A greasy stretch of helix with a loop beside it poses a mixed chemical problem: a binder has to cover leucines and methionines while finding partners for the polar groups around them. Here that surface belonged to a response regulatory domain-containing protein from Candidatus Lokiarchaeota archaeon, and the binder was a nanobody. All structures and binding effects below are model predictions, not experimental findings.

Target: MVSIFIVEDDLSLQKLYEMMISTFGFKVVGKANNGKEAIEMYNALNNKPNVILMDHRMPVQNGLDTALILLKLKKPPKIIFTSADISIRSRALAIGGLTFLEKPFTVRALHNEIIKALAKS

Starting nanobody: QVQLQESGGGLVQAGGSLKLSCTASGLTFSNYIMGWFRQIARKKREFVASILGSGGGTNYLDSVKGRFIISRDDAKNTLYLQMNSLKPEDTAVYYCAAIDLDTTFFGNDNFAYWGQGTQVTVSS

In silico complex, binder last:
């Protein structure tokens, strides 16, 4: 089963992601409210997620800084960035993010990008 | 304007079968992910099965895979759930759902339409 880890500080949006991902038939294996919590939880997971949904603007530690740490791991995760701030798109992709979803996006766009991320090796 | 109405629930013995129907109005399946969810007493509503409006791709909860079959009839605008080899733990209220693929995700909590539910009871 496809597994998703959500990193998003807006609890209402986090719940919407979880419900939507469940209706796609994917499993939410973790939810973090900031980048520091995300790293702690990711490292604690026995089975690493197939995809991380990574927001950028979060308290404590932002998405770019979080992704920099995670993408340097021995087996780096697949990261889809989500942000209303288009100015970070080039940096997000340059550090190794698979793709960037500009908020607001459609249910269709999220589904498609997860499927594309799963197809990449 | 979107309305979903489930039917086909009832009482059945373990090992038996039921077929649920969900008639939809005010929508075109190609713009939606259609799905079945269930609520076991005093628990959160859980995903059971879904079918993509275009292309017909399906997905299932692991515990029902191989026993349940989701399908649709576009001419009747009707979603089905064939439930085979039913177990007492399948006892729940089953809900039809329509997820609008064109709904903007950010800032909109109303991306899904729900039916009223139909009771399925599996006796041992």
């Amino acid at each position: 089963m496809v597994s998703i880890f959500i990193v998003e500080d807006d609890l209402s949006l986090q719940k919407l992601y979880e419900m939507m991902i469940s209706t796609f038939g994917f499993k939410v294996v973790g939810k973090a409210n900031n980048g520091k919590e995300a790293i702690e939880m990711y490292n604690a997971l026995n089975n690493k997620p197939n995809v991380i949904l990574m927001d950028h603007r979060m308290p404590v530690q932002n998405g770019l800084d979080t992704a920099l740490i995670l993408l340097k791991l021995k087996k780096p995760p697949k990261i889809i960035f989500t942000s209303a701030d288009i100015s970070i798109r080039s940096r997000a992709l340059a550090i190794g993010g698979l793709t960037f979803l500009e908020k607001p996006f459609t249910v269709r766009a999220l589904h498609n990008e997860i499927i594309k991320a799963l197809a990449k090796s | 304007q979107v309305q979903l109405q489930e039917s086909g629930g009832g009482l059945v013995q373990a090992g038996g079968s039921l077929k649920l129907s969900c008639t939809a109005s005010g929508l075109t399946f190609s713009n939606y992910i259609m799905g079945w969810f269930r609520q076991i007493a005093r628990k959160k509503r859980e995903f059971v099965a879904s079918i993509l409006g275009s292309g017909g791709g399906t997905n299932y909860l692991d515990s029902v895979k191989g026993r349940f079959i989701i399908s649709r009839d576009d001419a009747k605008n009707t979603l089905y759930l064939q439930m085979n080899s039913l177990k007492p733990e399948d006892t729940a209220v089953y809900y039809c759902a329509a997820i609008d693929l064109d709904t903007t995700f950010f800032g909109n909590d109303n991306f899904a339409y729900w039916g009223q539910g139909t009771q399925v009871t599996v006796s041992s």

Residues are numbered sequentially along each chain, without an antibody numbering scheme.

## Design 1: N59I

In the binder's CDR2, N59 hydrogen-bonded to the backbone of target F24 and lay against G25. Predicted affinity for the N59I variant stayed about the same, so the starting sequence remained the running best. Isoleucine gave up the hydrogen bond but packed against target F26, perhaps an even trade.

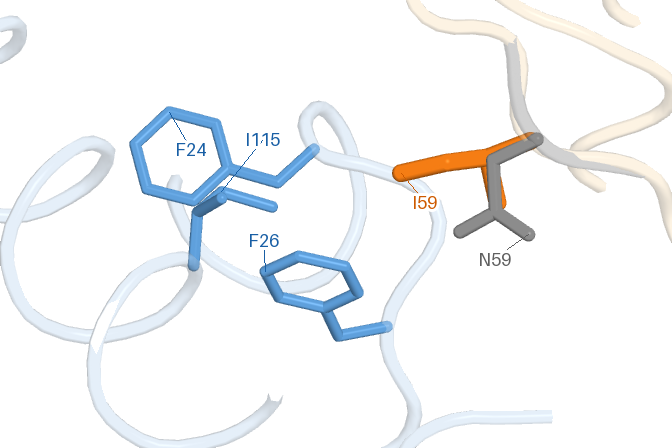
N59I near target F24, F26 and I115, with the old binder laid onto the new pose (old side chain gray, new orange, target blue). Each close-up shows one of several predicted models, with close polar atoms joined by dashes; some don't hold up in repeat predictions, and the text doesn't count them.

## Design 2: L101I+T103I

CDR3 residues L101 and T103 formed backbone-to-backbone hydrogen bonds with target R108 and V107, respectively, and L101 also leaned on R108. With L101I+T103I, the modelled complex seemed more loosely bound, and the pair was dropped. No reliable pose emerged. The isoleucines may have disturbed the backbone pairing, though neither can be blamed individually.

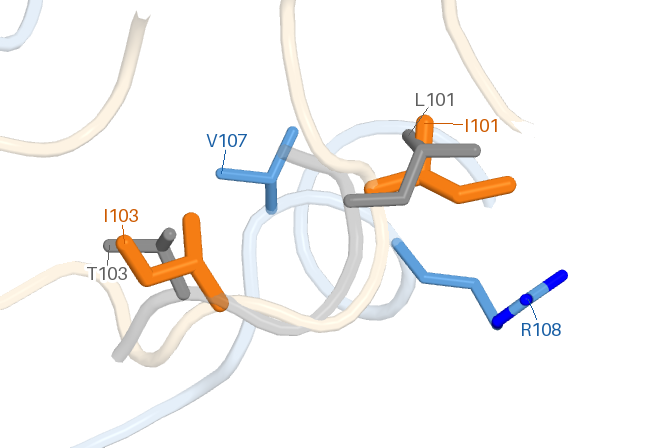
L101I+T103I beside target V107 and R108.

## Design 3: T104E

Binder T104, in CDR3, rested on the target's loop at P104. For predicted binding, T104E was beneficial, and it became the running best. Glutamate packed against target F105 and T106 instead. It formed no salt bridge, so its longer reach may have mattered more than its charge.

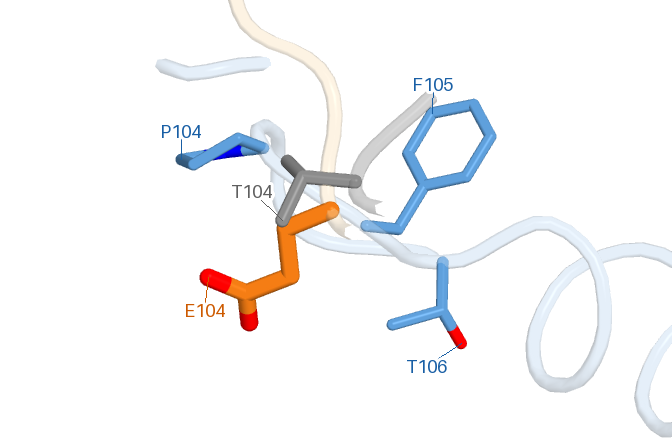
T104E with target P104, F105 and T106.

## Design 4: D102N+G107N

In CDR3, D102 formed a salt bridge with target R108, while G107 only grazed target L16. Predicted affinity for the D102N+G107N variant fell sharply, and it was discarded. The model could not place it confidently. Losing the charge opposite the arginine is a plausible cause, but so is putting asparagine where a glycine had been.

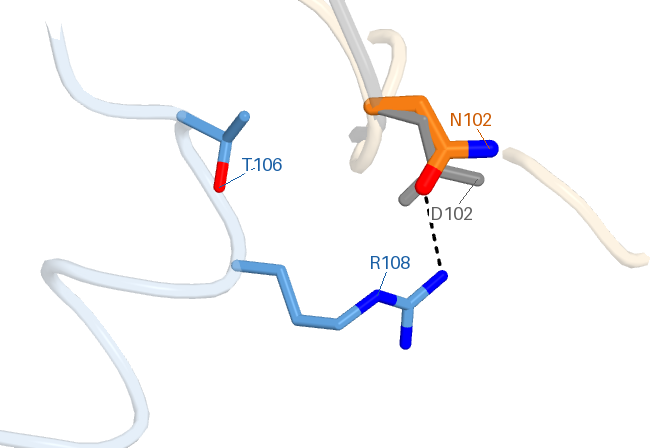
D102N with target T106 and R108.

## Design 5: S50E

At the base of CDR2, S50 sat against target T23 and hydrogen-bonded to its backbone. With S50E, the modelled complex seemed far more loosely bound, so serine stayed. No dependable pose was found. Glutamate is larger and, when charged, cannot donate a hydrogen bond, which may make it a poor neighbour for backbone carbonyls.

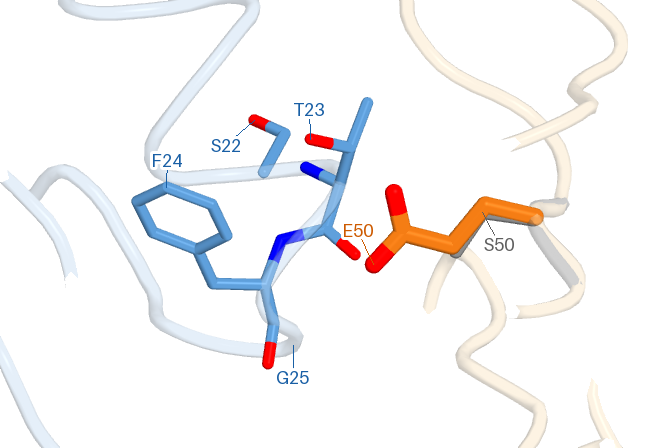
S50E laid onto the earlier design's pose, near target S22, T23, F24 and G25.

## Design 6: I33S

The binder's CDR1 touched target F24 through I33. For predicted binding, I33S was harmful, and it was not kept. The pose became uncertain, but a small polar serine would probably cover the aromatic ring less well than isoleucine did.

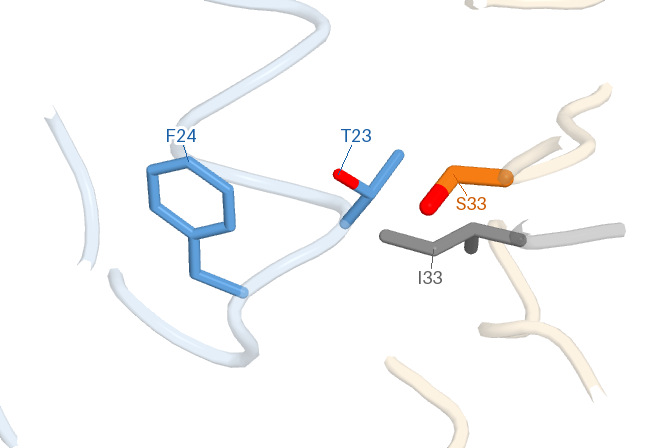
I33S near target T23 and F24.

## Design 7: S50G

This substitution removed the side chain of binder S50, which had packed and hydrogen-bonded at target T23. Predicted affinity for the S50G variant dropped steeply, leaving the running best unchanged. Again there was no trustworthy pose. Since glycine cannot crowd anything, the serine's hydroxyl probably contributed something of its own.

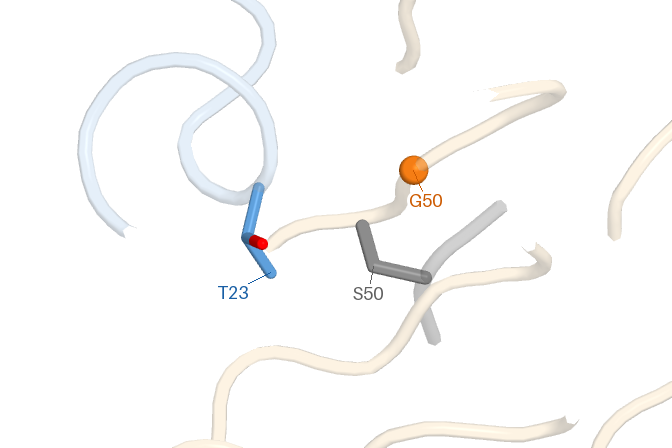
S50G beside target T23.

## Design 8: E104K

Binder E104 lay across target F105 and T106, and E104K reversed its charge. With lysine, the modelled complex seemed more tightly bound, making this the running best. K104 kept both contacts and also reached target P104. Because both charges improved on threonine, a long side chain lying along the loop looked like the shared advantage.

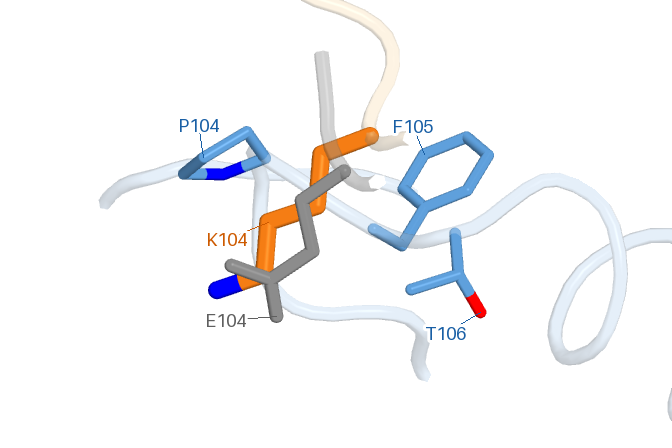
E104K with target P104, F105 and T106.

## Design 9: D102E+G107P

Binder D102 was paired with target R108, and G107 brushed target S12, L13 and L16. For predicted binding, D102E+G107P was beneficial, and both substitutions were carried forward. E102 preserved the salt bridge, while P107 packed against target D10. Glutamate's extra length or proline's stiffening of CDR3 could have helped, but their effects were not separated.

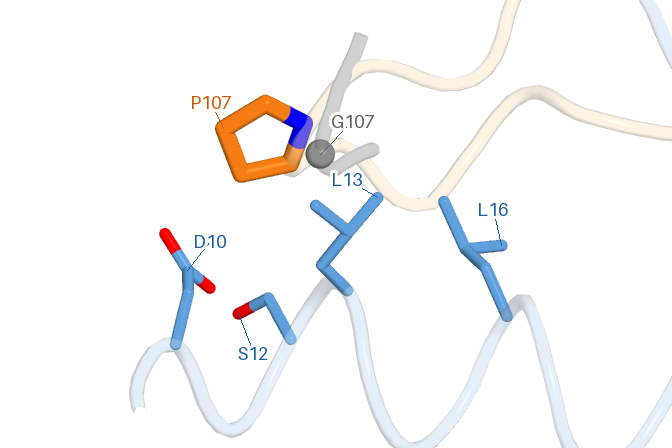
G107P near target D10, S12, L13 and L16.

## Design 10: F105L

The binder's F105, in CDR3, nestled among target L16, Y17, M20, F105, T106, V107 and L110, and its backbone hydrogen-bonded to that of target F105. Predicted affinity for the F105L variant was essentially unchanged, and phenylalanine was retained. Leucine lost touch with T106 and L110 but kept the hydrogen bond and the remaining packing, which apparently sufficed here.

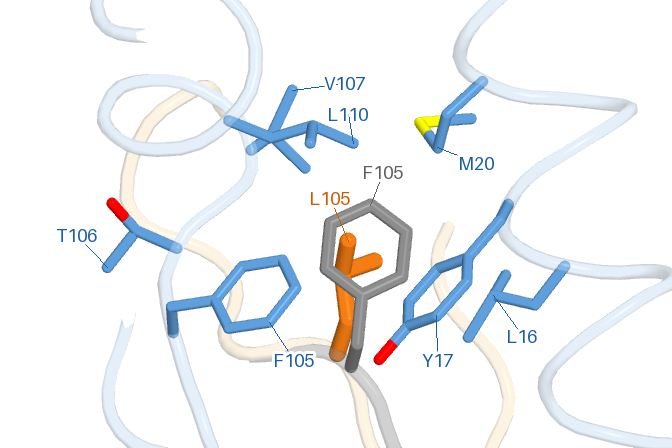
F105L among target L16, Y17, M20, F105, T106, V107 and L110.

## Design 11: S50Q

S50Q put a longer, neutral hydrogen-bond donor in place of the binder serine that gripped target T23. With it, the modelled complex seemed much more loosely bound, and it was set aside. Q50 packed and hydrogen-bonded at target F24 instead, while binder N59 lost a hydrogen bond to the T23 backbone. Together with glutamate and glycine, this suggested that the spot needed a donor of serine's size.

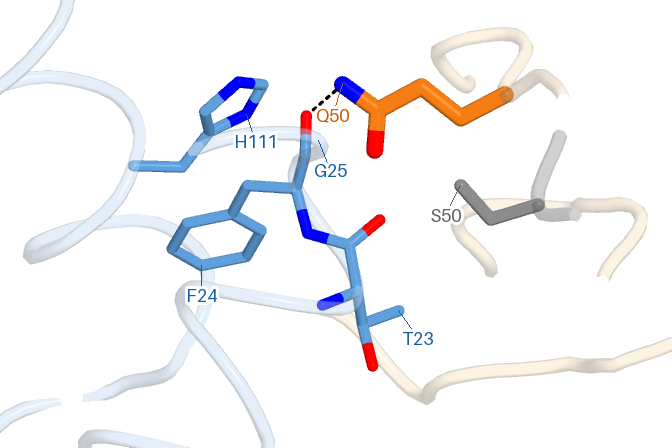
S50Q with target T23, F24, G25 and H111.

## Design 12: D100S

In CDR3, D100 made only glancing contact with target V107. For predicted binding, D100S was beneficial, and it joined the running best. Serine hardly touched V107 either, but binder F111 now packed against that valine. The gain may have been indirect, through removing a charge near a hydrophobic patch or letting CDR3 settle differently.

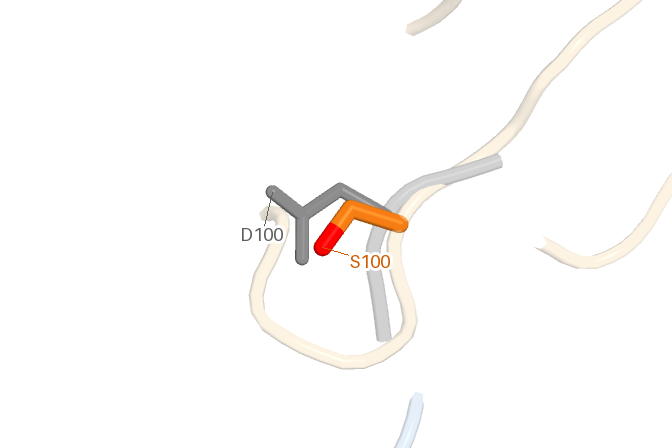
D100S, with no target residue close enough to be drawn.

## Design 13: F105L with S100 present

Binder F105 still occupied its pocket, from target L16 across to L110, when F105L was applied to the updated running best. This time predicted affinity went down, and the substitution was rejected. Leucine again missed T106 and L110. In addition, binder K104 lost its packing on target F105 and T106, and binder F111 lost V107, although binder I99 picked it up. The cost of the smaller side chain apparently depended on its neighbours.

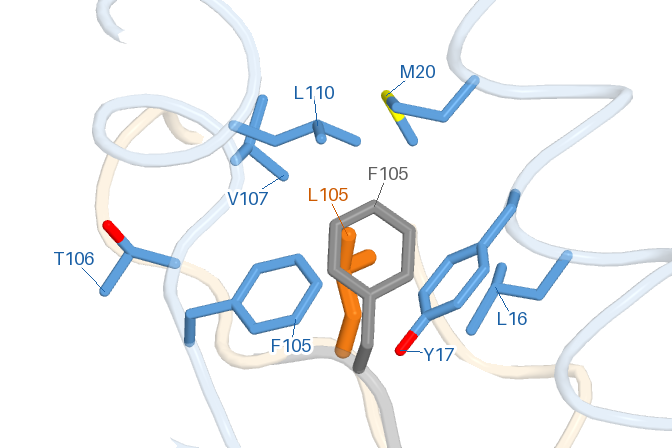
F105L amid target L16, Y17, M20, F105, T106, V107 and L110.

## Design 14: L52Y

In CDR2, L52 just skimmed target T23. With L52Y, the modelled complex seemed more loosely bound, so leucine stayed. Tyrosine found no lasting contact with the target, although binder N108 gained a hydrogen bond to target S12. These contacts do not explain the loss.

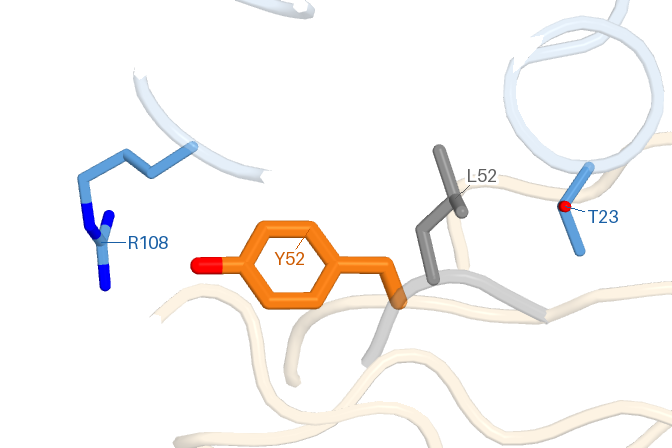
L52Y with target T23 and R108.

## Design 15: P107I

Binder P107 rested against target L13 in the running best. For predicted binding, P107I was very harmful, and it was not adopted. Isoleucine packed on target P104 instead, binder F106 lost its contact with that residue, and binder F111 lost target M19. Proline may have held a CDR3 shape that isoleucine could not.

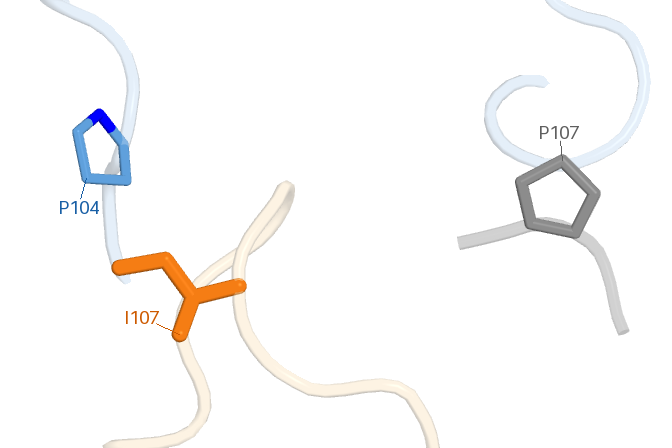
P107I near target P104, with the old binder laid onto the new pose.

## What the target wants

The best overall was design 12, carrying D100S+D102E+T104K+G107P, with far better predicted binding than the starting nanobody.

Final sequence: QVQLQESGGGLVQAGGSLKLSCTASGLTFSNYIMGWFRQIARKKREFVASILGSGGGTNYLDSVKGRFIISRDDAKNTLYLQMNSLKPEDTAVYYCAAISLETKFFPNDNFAYWGQGTQVTVSS

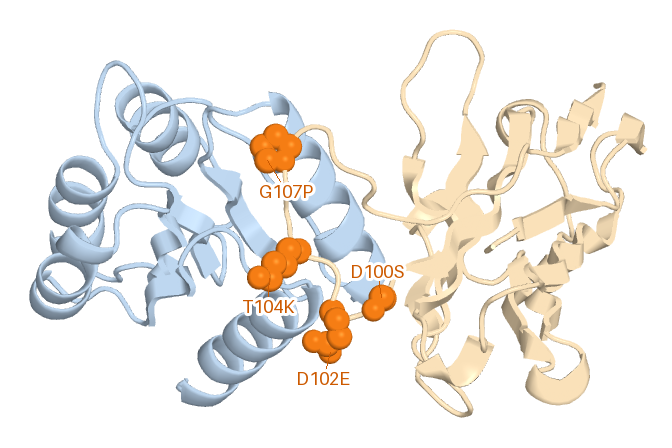
The final complex, with the target pale blue, the binder pale orange and side chains that differ from the start as orange spheres.

The predictions favor a hydrophobic centre built from CDR3. Binder F105 filled the pocket around target L16, Y17, M20 and L110, while I99 and F111 helped cover M20. Backbone hydrogen bonds from binder positions 101, 103 and 105 fastened CDR3 alongside. Around that centre, the preferred arrangement had an acid at 102 facing target R108, a long side chain at 104 (lysine over glutamate), proline at 107 and serine rather than aspartate at 100. Outside CDR3, it had serine at 50 bonding to the backbone of target T23, with isoleucine kept at 33.

The predictions argue most strongly against enlarging or removing the serine side chain at 50, placing isoleucine at 107, or introducing asparagines at 102 and 107 together. They also disfavor serine at 33, tyrosine at 52 and paired isoleucines at 101 and 103, while leucine at 105 was at best neutral.